A binder for this site on the bacterial transcriptional repressor NrdR had to cover a helical surface where hydrophobic side chains lie among lysines and arginines. The chemical problem was to bury the greasy groups while leaving the charged ones access to water or a partner. All structures and binding effects here were model predictions, and experiments might show otherwise.

Target sequence: MKCPFCGSTKHEVVETRVAEEGRSLRRRRECPSCQKRFTTYERVDRLPIVVIKRKGTREVYDRNKAKGGLIKSSENTTITNEQIEQILDDLENDLRKLESTEVESKKIGDLLARKLKKLSKIAYIRFASVFRRFVDVEDFEKEIKKLL

Starting minibinder, 79 residues: GSMTVDELLDAILKAKTPKEAVDIFEKYVKERGLTGEEALDLLAELIDKAIEKGLMPFFDWLAEKFEAILEYVMKLMKQ

Predicted starting complex, target first:
């Protein structure tokens, strides 16, 4: 790794500590060539989880998008923010156990719905109104309306 | 003949408005004398069946109907 000030590849670690709730190591480094200090973060190299919508459109899994849906579903229920964070942690653990880094949006919705139903039937029912963010619904609605 | 839960779901799917969906659900609840808690259980069962049929969560219009029905059920539970 090159010093961001002078380009030297030699630098010494002067301090290391756990950061980002254990997800990274924060290291303070000093360049012996220019005497300047800089900070680096070391993280596990993880491929992003890609969400495949029904139409084949792809987007990167976004914890905040999933969190927003759970928060809205949990209005006027006894569900706490801590329980929401735990659902998201459990979801992400489940997704990381899959053999692929690509996952269908339906799978994510089903996992979230199952976890939410254990806490509140009201929240489970409300989740239906926000779940569409993981699914491309426009053309499918048109086709189903023809059948109804 | 009494309407089955599958037939109730089909009627709700065919409703033109969220209000019509609520009227259909309310009629089903009243004819069977369901409590607020029993009506909530029924609504959860309807959601389960819609998922089995591949319908949830695909439709804004279906979500709007179920949200309206949930509001009715929540009012019923407060009585």
């Amino acid at each position: 790794m090159k010093c961001p000030f002078c380009g030297s590849t030699k630098h010494e670690v002067v301090e290391t500590r756990v950061a980002e709730e254990g997800r990274s190591l924060r290291r303070r480094r000093e360049c012996p060539s220019c005497q300047k200090r800089f900070t680096t973060y070391e993280r596990v190299d993880r491929l992003p989880i890609v969400v495949i919508k029904r139409k084949g459109t792809r987007e990167v899994y976004d914890r905040n998008k999933a969190k927003g849906g759970l928060i809205k579903s949990s209005e006027n229920t006894t569900i706490t923010n801590e329980q929401i964070e735990q659902i998201l942690d459990d979801l992400e653990n489940d997704l990381r156990k899959l053999e692929s880094t690509e996952v269908e949006s339906k799978k994510i919705g089903d996992l979230l719905a199952r976890k939410l139903k254990k806490l509140s039937k009201i929240a489970y029912i409300r989740f239906a109104s926000v779940f569409r963010r993981f699914v491309d619904v426009e053309d499918f609605e048109k086709e189903i309306k023809k059948l109804l | 003949g009494s309407m089955t839960v599958d037939e109730l779901l089909d009627a709700i799917l065919k409703a033109k408005t969220p209000k019509e969906a609520v009227d259909i659900f309310e009629k089903y609840v009243k004819e069977r004398g369901l409590t607020g808690e029993e009506a909530l259980d029924l609504l959860a069962e309807l959601i389960d069946k819609a998922i089995e049929k591949g319908l949830m969560p695909f439709f804004d219009w279906l979500a709007e109907k179920f949200e309206a029905i949930l509001e009715y059920v929540m009012k019923l539970m407060k009585q």

The binder met the target through helix 3, helix 4 and the loop between them. Substitutions were always in the binder, each variant being made from the best design so far.

Relative to the starting design, L to R at position 43 with L to E at position 70 was predicted to bind far worse. L43 in helix 3 had packed against target I125, and L70 in helix 4 against I122 and I125. The variant could not be placed reliably, plausibly because burying charges against isoleucines is costly.

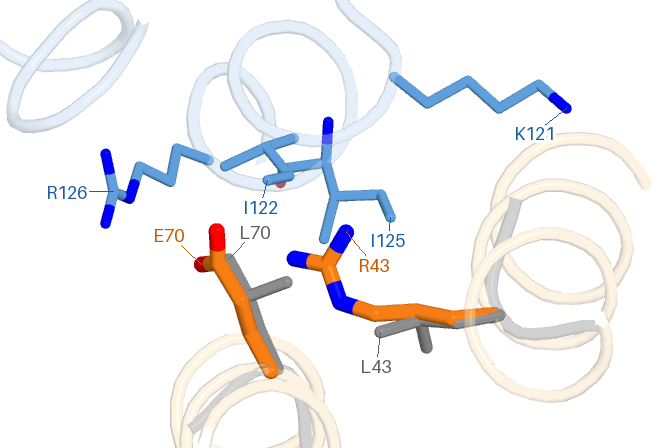
R43 and E70 overlaid on the earlier pose near target I122 and I125, with old side chains gray, new ones orange and target residues blue. Here and below, any dashes link polar atoms that lie close in one sampled model; the description keeps to bonds found in a majority of the models.

The variant with L to M at position 43, set against the starting design, was a roughly equivalent binder in the model. The pose shifted, but methionine, also hydrophobic, still lay against target I125. L43 was retained.

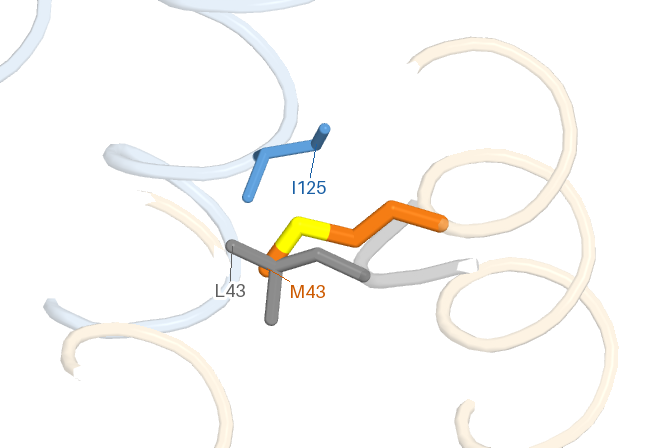
L to M at position 43, beside target I125.

The variant with F to K at position 58 and D to P at position 60 behaved as a compromised binder in the predictions. Loop residue F58 had touched target V137 and F140, while D60 in helix 4 had formed a salt bridge with target R132. No dependable pose emerged, and losing either the ring or the acid could have been responsible.

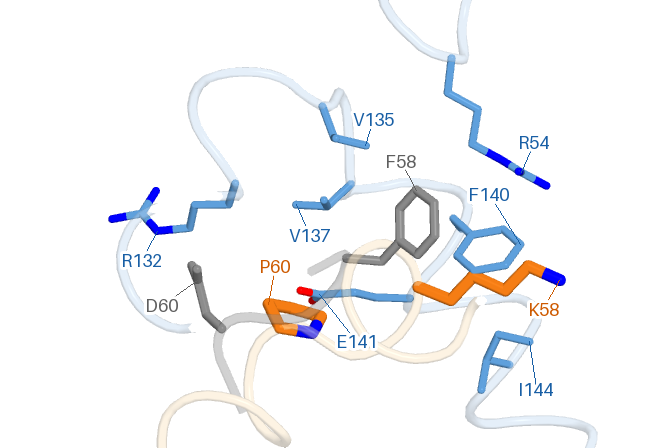
K58 and P60 overlaid on the earlier pose near target R132, V137 and F140.

Relative to the starting design, M to H at position 56, F to K at position 59 and W to Y at position 61 together were predicted to bind worse. In the loop, M56 had grazed target A128 and F59 had covered target F140, E141 and I144; W61 in helix 4 had met target L148. The new pose was uncertain, so reduced hydrophobic contact was only a possible cause.

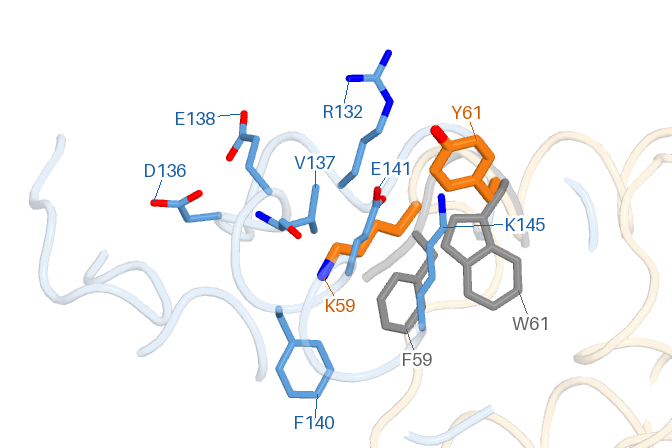
K59 and Y61 overlaid on the earlier pose near target F140 and E141.

The variant with P to E at position 57, set against the starting design, was a stronger predicted binder. In the loop, proline had rested on target F131 and V135; glutamate instead formed salt bridges with K106 and R132, suggesting that an acid suited this basic patch. The pose shifted, with binder D60 pairing with target R133 and binder E67 reaching target V130. This became the best design so far.

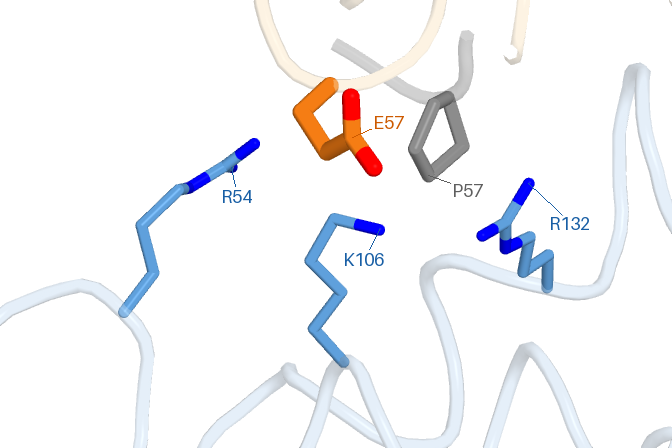
P to E at position 57 near target K106 and R132, with the old binder overlaid on the new pose.

The variant with A to V at position 44, D to P at position 48 and E to N at position 57 behaved as a poorer binder in the model. In helix 3, V44 added target K121 and Y124 to alanine's contact with I125. However, P48 gave up a salt bridge to target K117 and a hydrogen bond to Y124, N57 lost both of glutamate's salt bridges, and binder I47 left target Y124 and I125. Lost charge pairing and a proline within a helix were both plausible causes.

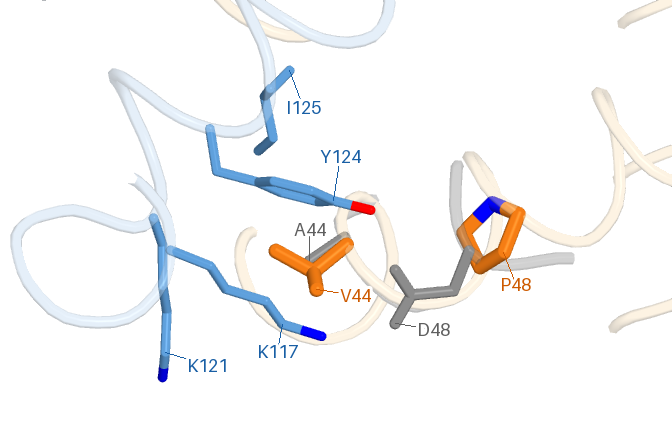
V44 and P48 near target K117, K121, Y124 and I125.

Relative to the best design so far, A to G at position 63 was predicted to bind far worse. A63 in helix 4 had sat against target S129, and the variant had no reliable pose. Removing that one methyl group may have both loosened the packing and destabilized the helix.

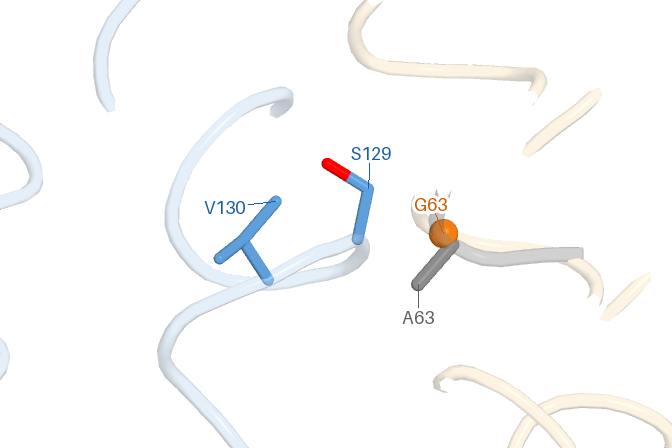
G63 overlaid on the earlier pose near target S129 and V130.

The variant with L to Q at position 40 and F to W at position 66 was a much weaker predicted binder than the best design so far. L40 in helix 3 had contacted target K121 and I122, and F66 in helix 4 had contacted target S129. With the placement unresolved, either added polarity or added bulk could have been at fault.

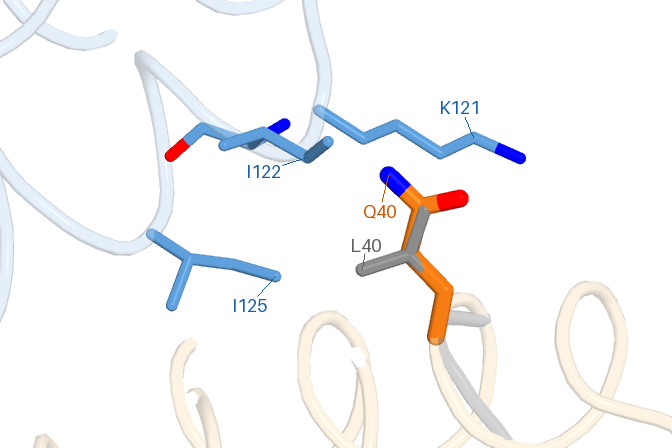
Q40 overlaid on the earlier pose near target K121 and I122.

The variant with D to A at position 48 and E to R at position 57 behaved as a severely compromised binder in the model. No trustworthy pose remained. Both acids had paired with target bases (D48 with K117, E57 with K106 and R132), and arginine may have added repulsion to their loss.

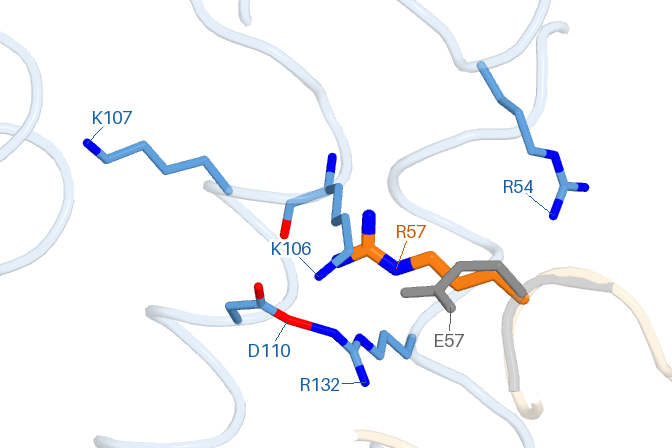
R57 overlaid on the earlier pose near target K106 and R132.

Relative to the best design so far, A to L at position 44, D to Y at position 48 and E to K at position 57 together were predicted to bind far worse. The same two acids were removed, and a larger side chain replaced the alanine against target I125. The pose was too uncertain to distinguish charge effects from crowding.

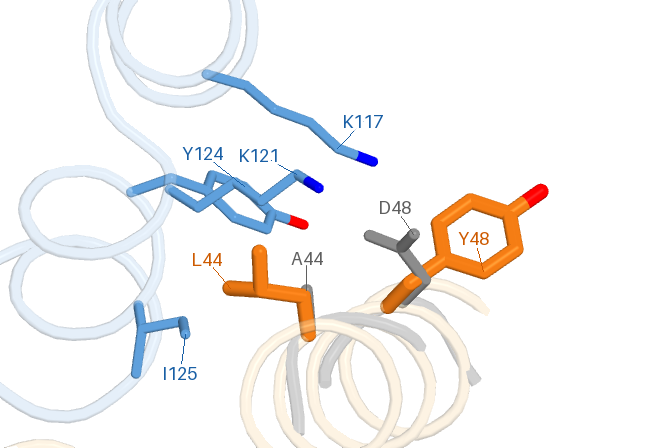
L44 and Y48 overlaid on the earlier pose near target K117, Y124 and I125.

The variant with A to V at position 44, I to V at position 47 and M to Q at position 74, set against the best design so far, was a stronger predicted binder. V44 again reached target K121 and Y124 as well as I125, while V47 in helix 3 kept Y124 and I125. Q74 in helix 4, like methionine, only brushed target I122 and R126. Binder M56, D60 and E67 lost their respective contacts with target S129, R133 and V130, and E67 gained S129. Fuller packing at 44 may have helped, although no substitution was isolated. All three were carried forward.

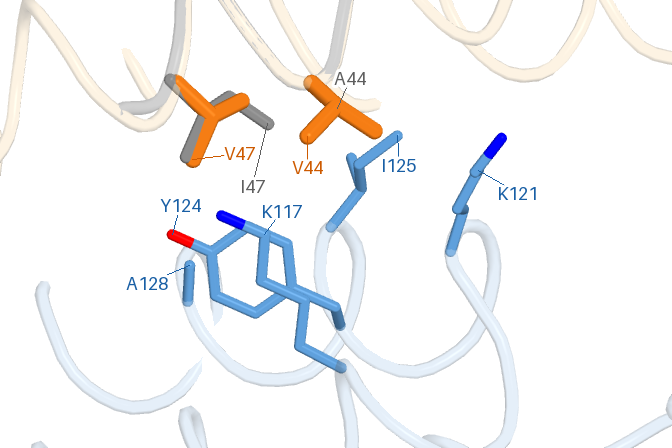
V44 and V47 near target K121, Y124 and I125, with the old binder overlaid on the new pose.

The variant with L to W at position 40 and V to W at position 47 behaved as a much poorer binder in the predictions. L40 had fitted against target K121 and I122, and V47 against Y124 and I125. The binder could not be positioned with confidence, perhaps because two indole rings were too bulky for this face.

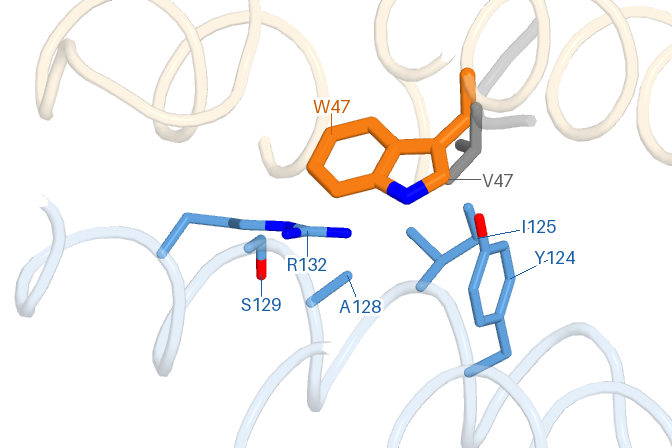
V to W at position 47, near target Y124, I125 and A128.

Relative to the best design so far, F to R at position 66, E to K at position 67 and L to V at position 70 together were predicted to bind far worse. In a shifted pose, R66 packed against target I125 and S129 and hydrogen-bonded to S129, where phenylalanine had only skimmed I125. K67 traded target S129 for L147 and a backbone hydrogen bond to L148, and binder F59 gained target R133. V70 kept target I122 but lost I125 and R126, while binder E57 and A63 lost target K106 and S129, respectively. The new contacts apparently did not repay these losses.

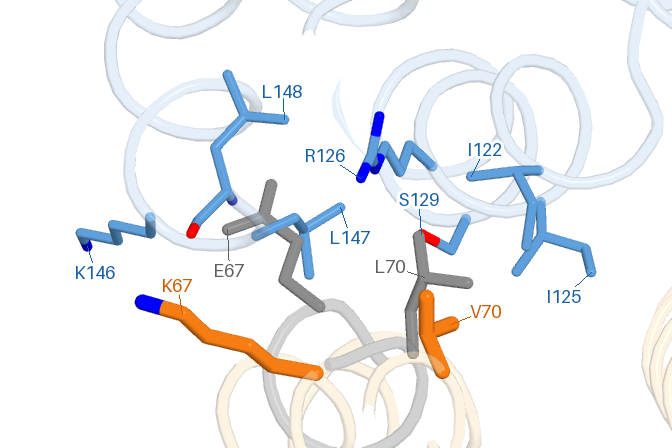
K67 and V70 with target I122, I125, S129, L147 and L148.

The variant with F to Y at position 58 was about equivalent to the best design so far in modelled binding. F58 had by then lain against target I144, whereas tyrosine made no lasting contact, suggesting that this packing contributed little. F58 stayed.

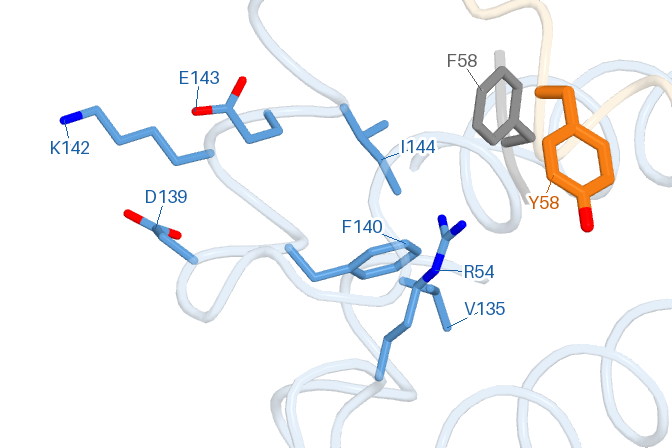
F to Y at position 58, near target F140 and I144.

The variant with K to R at position 49 and E to L at position 67 behaved as an improved binder in the model. Position 49 in helix 3 had no consistent target contact before or after. In helix 4, L67 covered target R126, S129 and V130, where glutamate had met only S129. The pose shifted, bringing binder M56 onto target S129 and giving E57 and D60 salt bridges with target R132 and R133, respectively. Leucine's broader packing was a plausible explanation, but it was not tested alone. Both substitutions were carried forward.

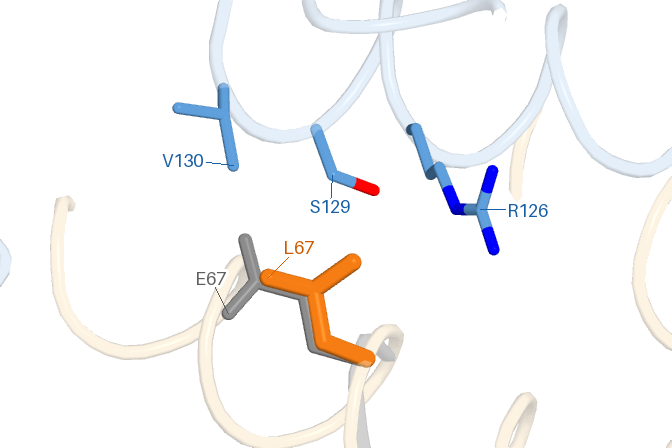
L67 near target R126, S129 and V130, with the old binder overlaid on the new pose.

Relative to the best design so far, K to N at position 65 was predicted to bind about the same. Neither side chain at this helix 4 position engaged the target consistently, and K65 was kept.

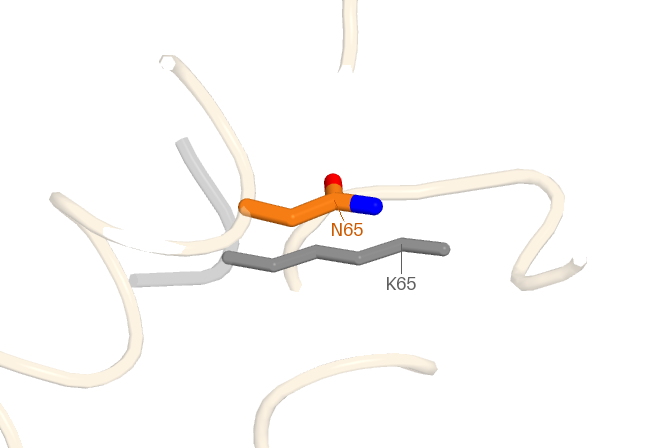
K to N at position 65, with no target residue close enough to draw.

The variant with I to M at position 51, set against the best design so far, was a roughly equivalent predicted binder. I51 in helix 3 had lightly touched target Y124, A128 and R132. Methionine packed more fully against Y124 and A128, so the contacts did not explain the lack of gain. I51 was kept.

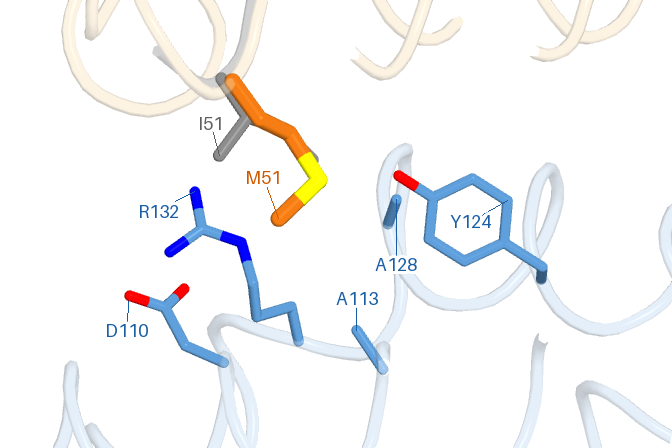
I to M at position 51, near target Y124, A128 and R132.

The best design overall carried V44, V47, R49, E57, L67 and Q74. It was predicted to bind far better than the start, with a confidently modelled interface.

Final sequence: GSMTVDELLDAILKAKTPKEAVDIFEKYVKERGLTGEEALDLLVELVDRAIEKGLMEFFDWLAEKFLAILEYVQKLMKQ

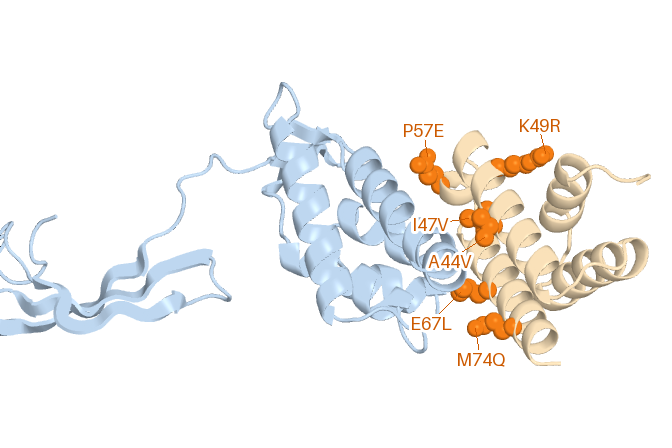
The final complex, with the target pale blue, the binder pale orange and side chains that differ from the start as orange spheres.

The predictions favored a hydrophobic center of moderately sized side chains. Binder L40, L43, V44, V47 and L70 covered target K121, I122, Y124 and I125, with methionine tolerated at 43. Beside them, binder A63 supplied a methyl group against target S129, and L67 spanned target R126, S129 and V130. Around this center, the predictions favored acids facing the target's bases: binder D41 with K121, D48 with K117, E57 with R132 and D60 with R133. The single substitutions at 51, 58 and 65 made little difference. Glycine at 63 was disfavored on its own. The other things to avoid were inferred from combined substitutions: charged or polar residues at 40, 43 and 70, tryptophan at 40 and 47, proline in the contacting helices, and loss of the acids at 48 and 57.